Client: The target is pyocin activator protein PrtN from an unclassified Bradyrhizobium.

Target sequence: MLTGDCMTMLDLRQHYSSGGKPASRSFIYALEAQGELPPSVLLGGKRVWSRHAVLERDAARFRKAEERAVSSGKAA

Starting nanobody: EVQLVESGGGLVQAGGSLRLFCAASGFTVRNKWMAWLRQAPGKRREWVALILTDDFTDYADSVKDRFTISRDNAKNTVSLQMNSLKPEDTAIYFCARLGIRGIDLWGQGTQVTVSS

Computed backbone of the complex, before any changes:
Amino acid sequence: MLTGDCMTMLDLRQHYSSGGKPASRSFIYALEAQGELPPSVLLGGKRVWSRHAVLERDAARFRKAEERAVSSGKAA
Amino acid sequence: EVQLVESGGGLVQAGGSLRLFCAASGFTVRNKWMAWLRQAPGKRREWVALILTDDFTDYADSVKDRFTISRDNAKNTVSLQMNSLKPEDTAIYFCARLGIRGIDLWGQGTQVTVSS
């Protein structure tokens, strides 16, 4: 597995930064509990996530949120 | 001030092509999550294309293989190349910036009309 193709917990926290501050571990665990992260794998005892799979989940989450917003809040 | 301004809309014949541009000011588009959406009269707004970090892109099934989203960091723009246009592509097209919780900045939109 190529290093550039994987993300660690620190990488995820930086990826979801808000206001210049990395996301907390609790935020990442909440995403995982909600099924908003791909499955992790152990690489030499270290938990990592596929960068591409993370981006696919980000896109899917946006698509679902946009679809729900349109369906529930439609106005003239 | 932070804003997005769309341009490049107009009238085009079915089967033709058109390129839309979205100019950002007050922030840089580099590694920002950006999208194009559209809304036809009397219809729901729908997402069209998105571009995330590392220029990861995704498209609505209805436009896949016909539309291409891209980013120009030097010009601070996002563009949408639209090929093989159909009358059902007629809509107001909006550029948007995405935050973690959804869209946090909208452009005013540009009209695209595809005649048969």

Consultant: Every structure and binding effect we discuss is computed rather than measured.

Client: Numbering sequentially along each chain, what does Leu50Met in the binder's CDR2 do?

Consultant: The starting design, our reference, has no reliable pose, so Leu50 has no contacts to name. Predicted affinity stays about the same. This more flexible hydrophobic side chain leaves the placement uncertain, and the reference stands.

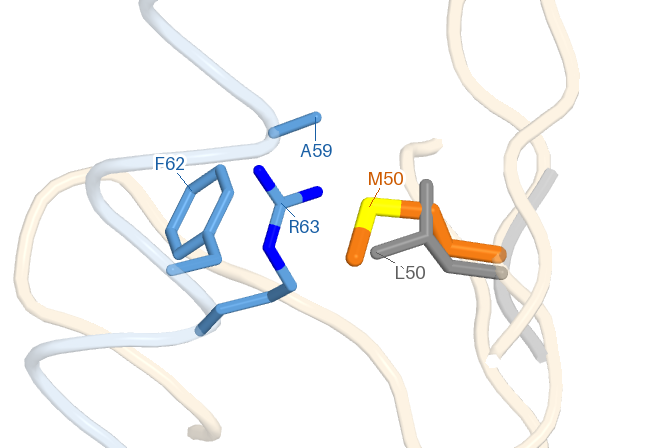
Leu50Met near target Ala59, Phe62 and Arg63, with the old side chain gray, the new one orange and target residues blue. In every panel, a dashed line is a polar contact in that particular model; the text follows the consensus of the predictions, so the two can differ.

Client: And the same exchange further along CDR2, Leu52Met?

Consultant: Leu52's partners are equally unknown. The mutation is expected to hurt, so leucine stays. Neither design docks convincingly, and contacts cannot explain the difference.

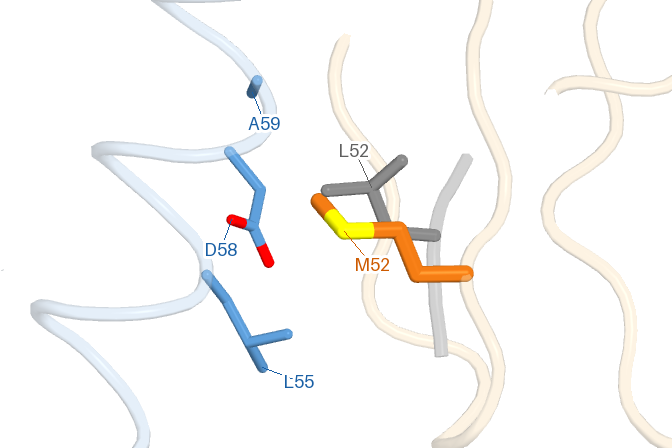
Leu52Met with target Leu55, Asp58 and Ala59.

Client: What about an aromatic ring, with Leu50Tyr?

Consultant: Again, the leucine has no assigned contacts. Predicted affinity falls, and the variant is dropped. Tyrosine is bulkier and more polar, but without a dependable pose I cannot say whether either matters.

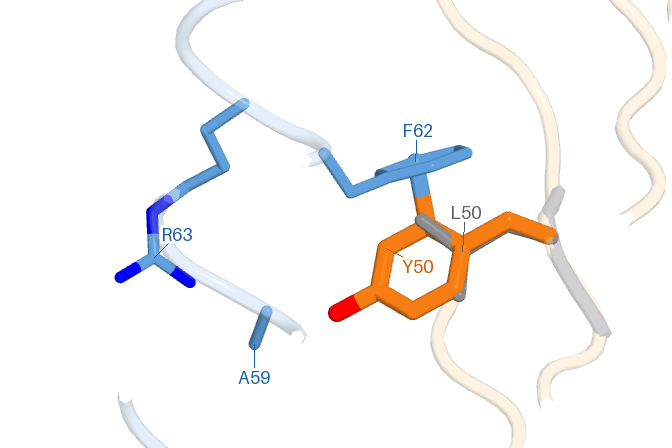
Leu50Tyr with target Ala59, Phe62 and Arg63, the old binder overlaid on the new pose.

Client: How do Leu50Ile and Phe56Leu fare together?

Consultant: Neither CDR2 residue has a defined partner in the reference. The variant is less likely to bind, by the model, and still lacks a clear placement. Shifted branching at 50 or the missing ring at 56 could be responsible. Neither is kept.

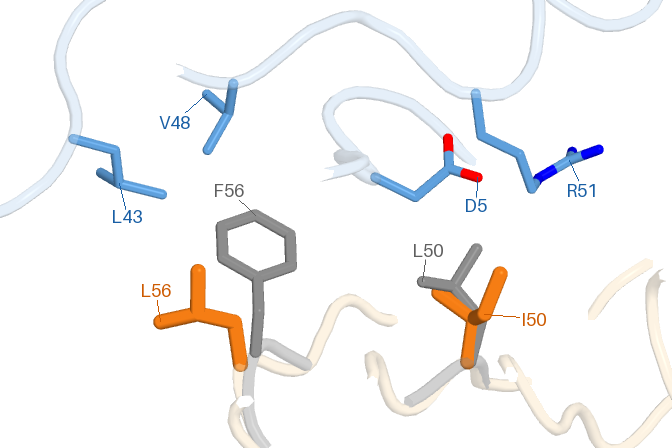
Leu50Ile and Phe56Leu with target Asp5, Leu43, Val48 and Arg51, the old binder overlaid on the new pose.

Client: What happens with Thr53Ser in CDR2 and Leu98Ala in CDR3?

Consultant: Both shorten side chains whose contacts are unresolved. Predicted affinity rises, and this becomes the reference. The binder now takes a definite position against the target's helices: its Ala98 rests on target Phe62, while its Ser53 grazes target His15 and Leu55. One of the old side chains may have had an awkward shape for this fit, but the pair does not reveal which.

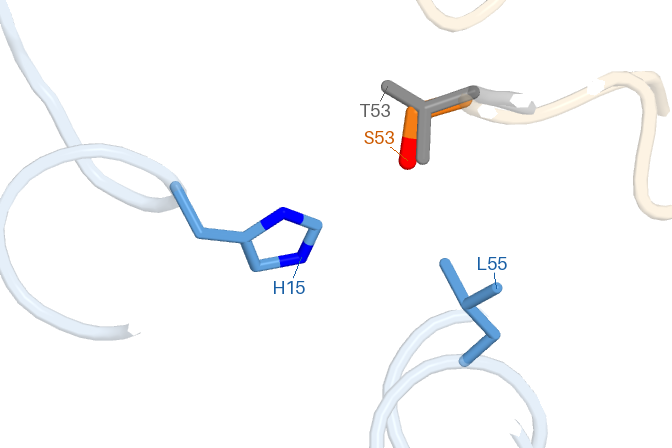
Thr53Ser with target His15 and Leu55.

Client: From there, what about Ala35Tyr in CDR1 and Ile100Gln in CDR3?

Consultant: Binder Ala35 sits against target Phe62, and binder Ile100 nestles among target Tyr16, Phe27, Leu31 and Arg61. The predicted effect is strongly negative, and the pair is discarded. No reliable pose remains. Tyrosine may crowd a snug spot, while glutamine would put a polar amide into a largely hydrophobic patch.

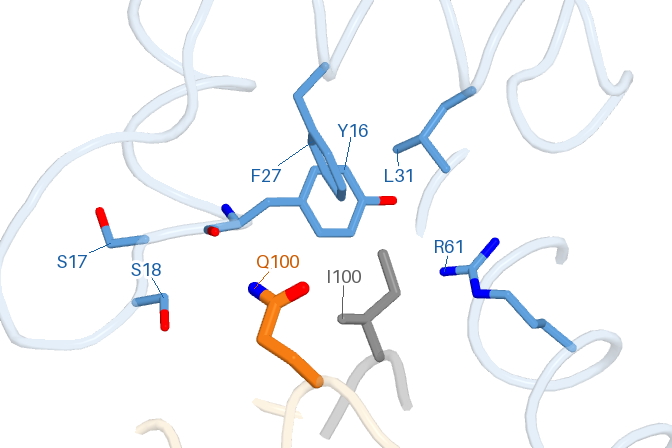
Ile100Gln overlaid on the reference pose, with target Tyr16, Phe27, Leu31 and Arg61.

Client: And Asp54Glu with Phe56Asp, both in CDR2?

Consultant: Binder Asp54 forms a salt bridge with target Arg51, and binder Phe56 lies across target His52, Leu55 and Glu56. Predicted affinity falls sharply, so the reference holds. The docking becomes uncertain. Glutamate keeps the charge at 54 but changes its reach. Aspartate at 56 seems more disruptive, since it removes the ring and brings a negative charge near target Glu56.

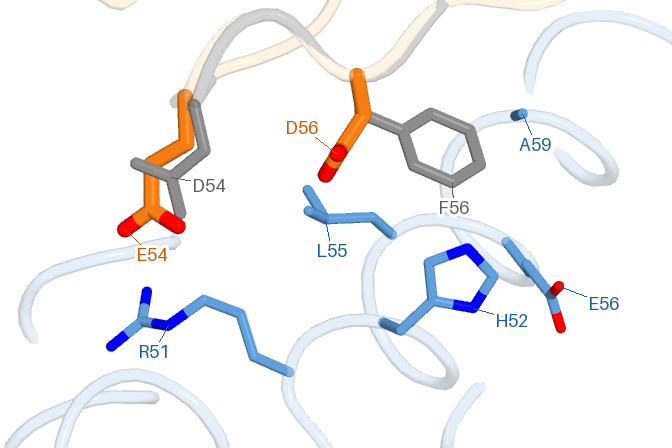
Asp54Glu and Phe56Asp overlaid on the reference pose, with target Arg51, His52, Leu55 and Glu56.

Client: What does Leu50Met do on the current reference?

Consultant: Here binder Leu50 presses against target Ala59 and Phe62. The mutation is expected to reduce affinity greatly and is rejected. The defined pose disappears, suggesting that this spot needs leucine's branched shape as well as its hydrophobicity. The same exchange was neutral earlier, perhaps because there was no settled fit to disturb.

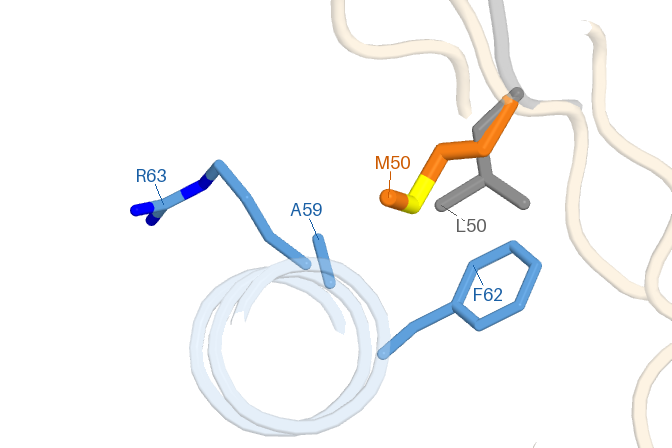
Leu50Met with target Ala59, Phe62 and Arg63.

Client: How about Ser53Gly with Ile100Leu?

Consultant: Binder Ser53 brushes target His15 and Leu55, while binder Ile100 meets target Tyr16, Phe27, Leu31 and Arg61. The pair is expected to hurt and is not kept. Gly53 has no stable contact, and Leu100 retains only target Tyr16 and Phe27. Binder Leu52 also loses target Asp58 and Ala59, although binder Trp106 gains target Ala76. Glycine may loosen CDR2, and leucine may fill its patch less completely.

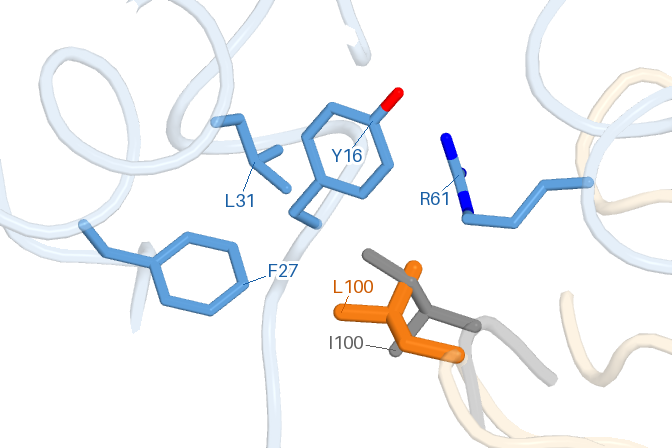
Ile100Leu with target Tyr16, Phe27, Leu31 and Arg61.

Client: What of Trp33Asp in CDR1, together with Leu50Phe?

Consultant: Binder Trp33 covers target Tyr16 and Asp58, and binder Leu50 contacts target Ala59 and Phe62. By the model, this variant is far less likely to bind, so both residues stay as they were. It has no trustworthy placement. Aspartate removes a broad ring and could repel target Asp58, while phenylalanine may be too large at 50.

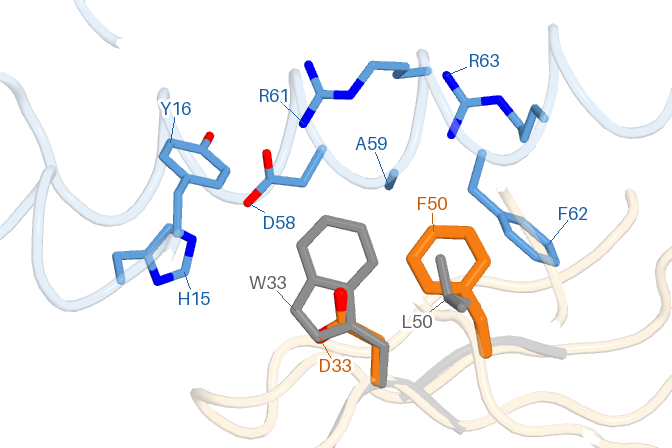
Trp33Asp and Leu50Phe overlaid on the reference pose, with target Tyr16, Asp58, Ala59 and Phe62.

Client: And Phe56Asn with Ala98Tyr?

Consultant: Binder Phe56 leans on target His52, Leu55 and Glu56, and binder Ala98 on target Phe62. Predicted affinity drops steeply, leaving the reference unchanged. The pose is again unresolved. A small polar residue at 56 plausibly sacrifices useful packing, though I cannot separate that from the tyrosine's effect.

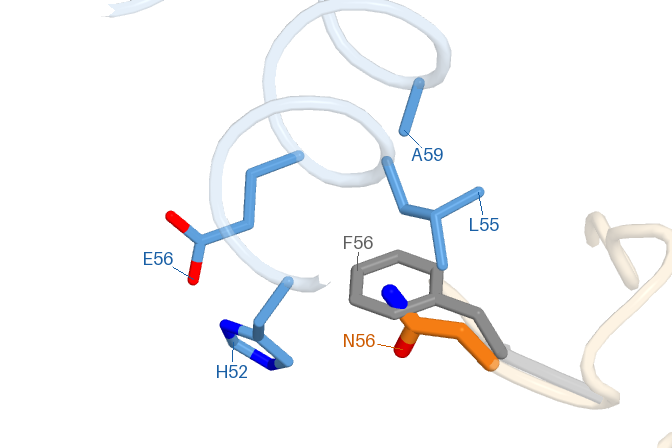
Phe56Asn overlaid on the reference pose, with target His52, Leu55, Glu56 and Ala59.

Client: Suppose the exchanges are hydrophobic, Phe56Leu and Ile100Phe?

Consultant: Binder Phe56 spans target His52, Leu55 and Glu56, and binder Ile100 occupies the target's Tyr16, Phe27, Leu31 and Arg61 patch. The predicted effect is negative, and neither carries forward. Phe100 keeps the same partners, but Leu56 reaches only target Leu55, and binder Leu52 loses target Asp58. That points tentatively to the missing ring at 56.

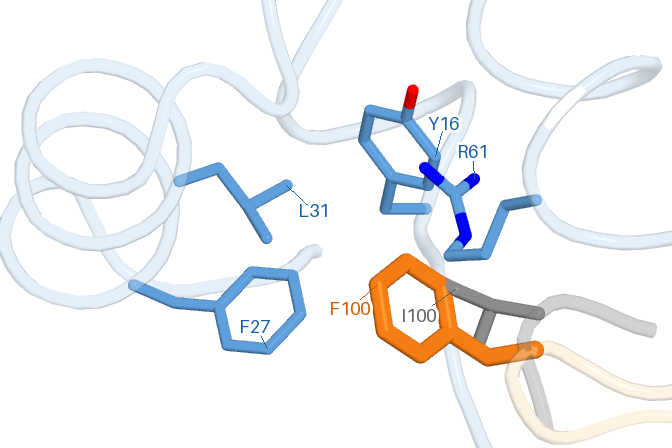
Ile100Phe with target Tyr16, Phe27, Leu31 and Arg61.

Client: What about Ser53Asn and Asp58Val in the binder's CDR2?

Consultant: Ser53 lightly touches target His15 and Leu55, and the binder's Asp58 makes a salt bridge with target Arg63. These mutations are expected to reduce affinity and are set aside. No clear pose emerges. Valine cannot pair with arginine's charge, which is a plausible cause, though asparagine may also fit poorly.

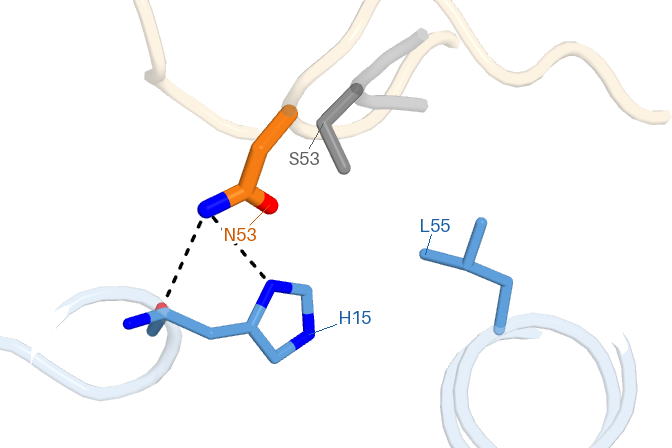
Ser53Asn with target His15 and Leu55.

Client: How does CDR3 take Ile100Leu with Ile103Val?

Consultant: Binder Ile100 contacts target Tyr16, Phe27, Leu31 and Arg61, and binder Ile103 touches target Phe62. Predicted affinity is essentially unchanged, so the reference stays. Val103 still reaches Phe62, while Leu100 keeps only Tyr16 and Phe27. Similar aliphatic residues seem tolerated here, which hints that glycine was the costlier half of the earlier Ser53Gly and Ile100Leu pair.

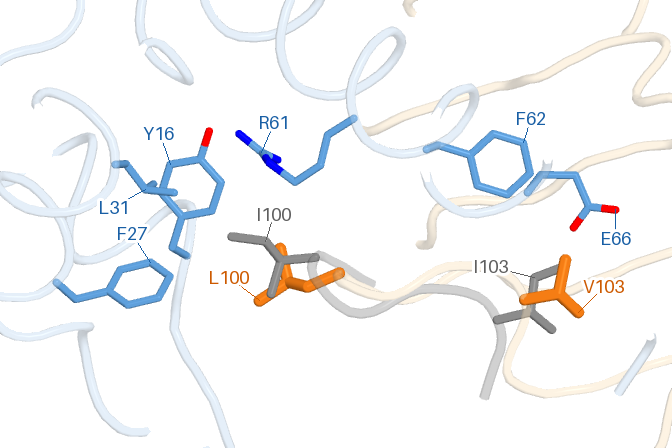
Ile100Leu and Ile103Val with target Tyr16, Phe27, Leu31, Arg61 and Phe62.

Client: And Ser53Pro alone?

Consultant: The serine only skims target His15 and Leu55. Proline is expected to enhance affinity, and this variant becomes the reference. Its ring packs against both residues, and binder Trp47, in the framework, gains contact with target Glu66. Proline adds nonpolar surface and restricts the backbone, so it may hold CDR2 in a suitable shape.

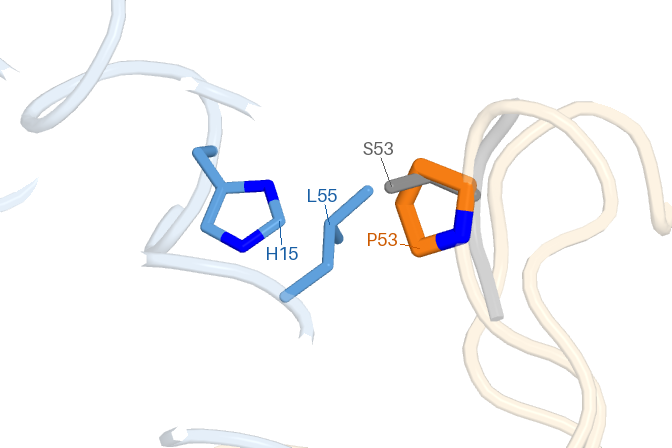
Ser53Pro with target His15 and Leu55.

Client: What do Ala98Phe and Gly99Asp do in CDR3?

Consultant: Binder Ala98 touches target Phe62, while Gly99 has no consistent partner. The predicted effect is positive, and both join the reference. Phe98 lies against target Phe62, and Asp99 just reaches target Ser18. Binder Trp33 gains target His15, and binder Leu37 gains target Glu66. Aromatic packing may help, as may a less flexible backbone at 99, but neither is isolated. Position 98 evidently has room for a ring here, so small size alone is unlikely to explain the earlier gain involving Leu98Ala.

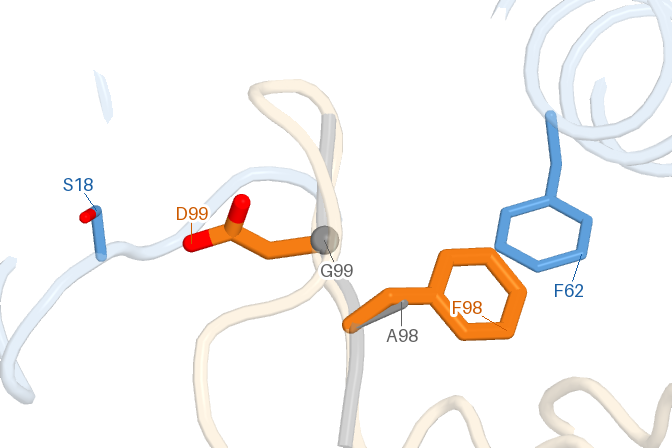
Ala98Phe and Gly99Asp with target Ser18 and Phe62.

Client: What about reverting with Asp99Gly and adding Arg101Lys?

Consultant: Binder Asp99 grazes target Ser18, and binder Arg101 grazes target Ser18 and Phe27. The pair is expected to hurt badly and is not adopted. The binder loses its defined placement, which such light contacts do not readily explain. These residues may support CDR3's shape, but earlier references docked with Gly99, so the reversion cannot simply take the blame.

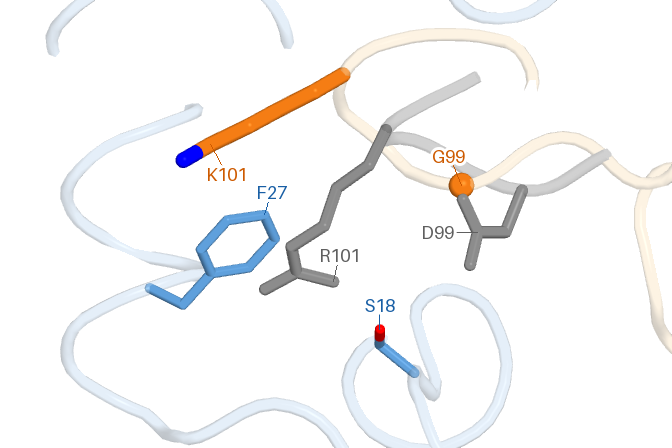
Asp99Gly and Arg101Lys with target Ser18 and Phe27.

Client: Which design comes out best overall?

Consultant: The one carrying Thr53Pro, Leu98Phe and Gly99Asp relative to the start. By the model, it is far more likely to bind than the starting nanobody, and its interface is confidently predicted.

Its sequence: EVQLVESGGGLVQAGGSLRLFCAASGFTVRNKWMAWLRQAPGKRREWVALILPDDFTDYADSVKDRFTISRDNAKNTVSLQMNSLKPEDTAIYFCARFDIRGIDLWGQGTQVTVSS

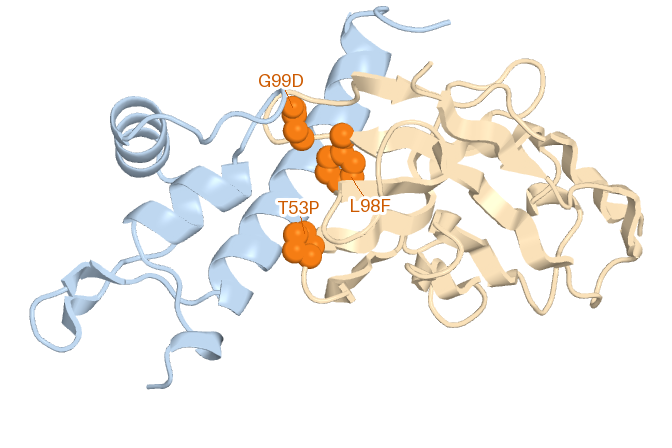
The final complex, with the target pale blue, the binder pale orange and side chains that differ from the start as orange spheres.

Client: So what does this target want from a binder?

Consultant: The predictions favor closely fitted hydrophobic contacts along its helices. Target Phe62 is central, surrounded by binder Ala35, Trp47, Leu50, Phe98 and Ile103. Leucine at 50 has the most direct support, since even methionine is poorly tolerated once the binder docks. A small residue at 35, an aliphatic one at 103 and Phe98 paired with Asp99 also appear suitable.

Elsewhere on the binder, they favor a hydrophobic residue at 100 for target Tyr16 and Phe27, Trp33 over target His15, Tyr16 and Asp58, and Pro53 against target His15. Binder Leu52 and the Phe56 ring cover the stretch around target Leu55. Salt bridges complete the interface: binder Asp54 to target Arg51, binder Asp58 to target Arg63, and binder Arg45 to target Glu66.

The predictions disfavor polar replacements at binder positions 33, 56 and 100, bulky rings at 35 and 50, glycine at 53, losing the charge at 58, and changing Asp99 and Arg101 together. Most of those warnings come from paired mutations, so they are firmer for the combinations than for any single position.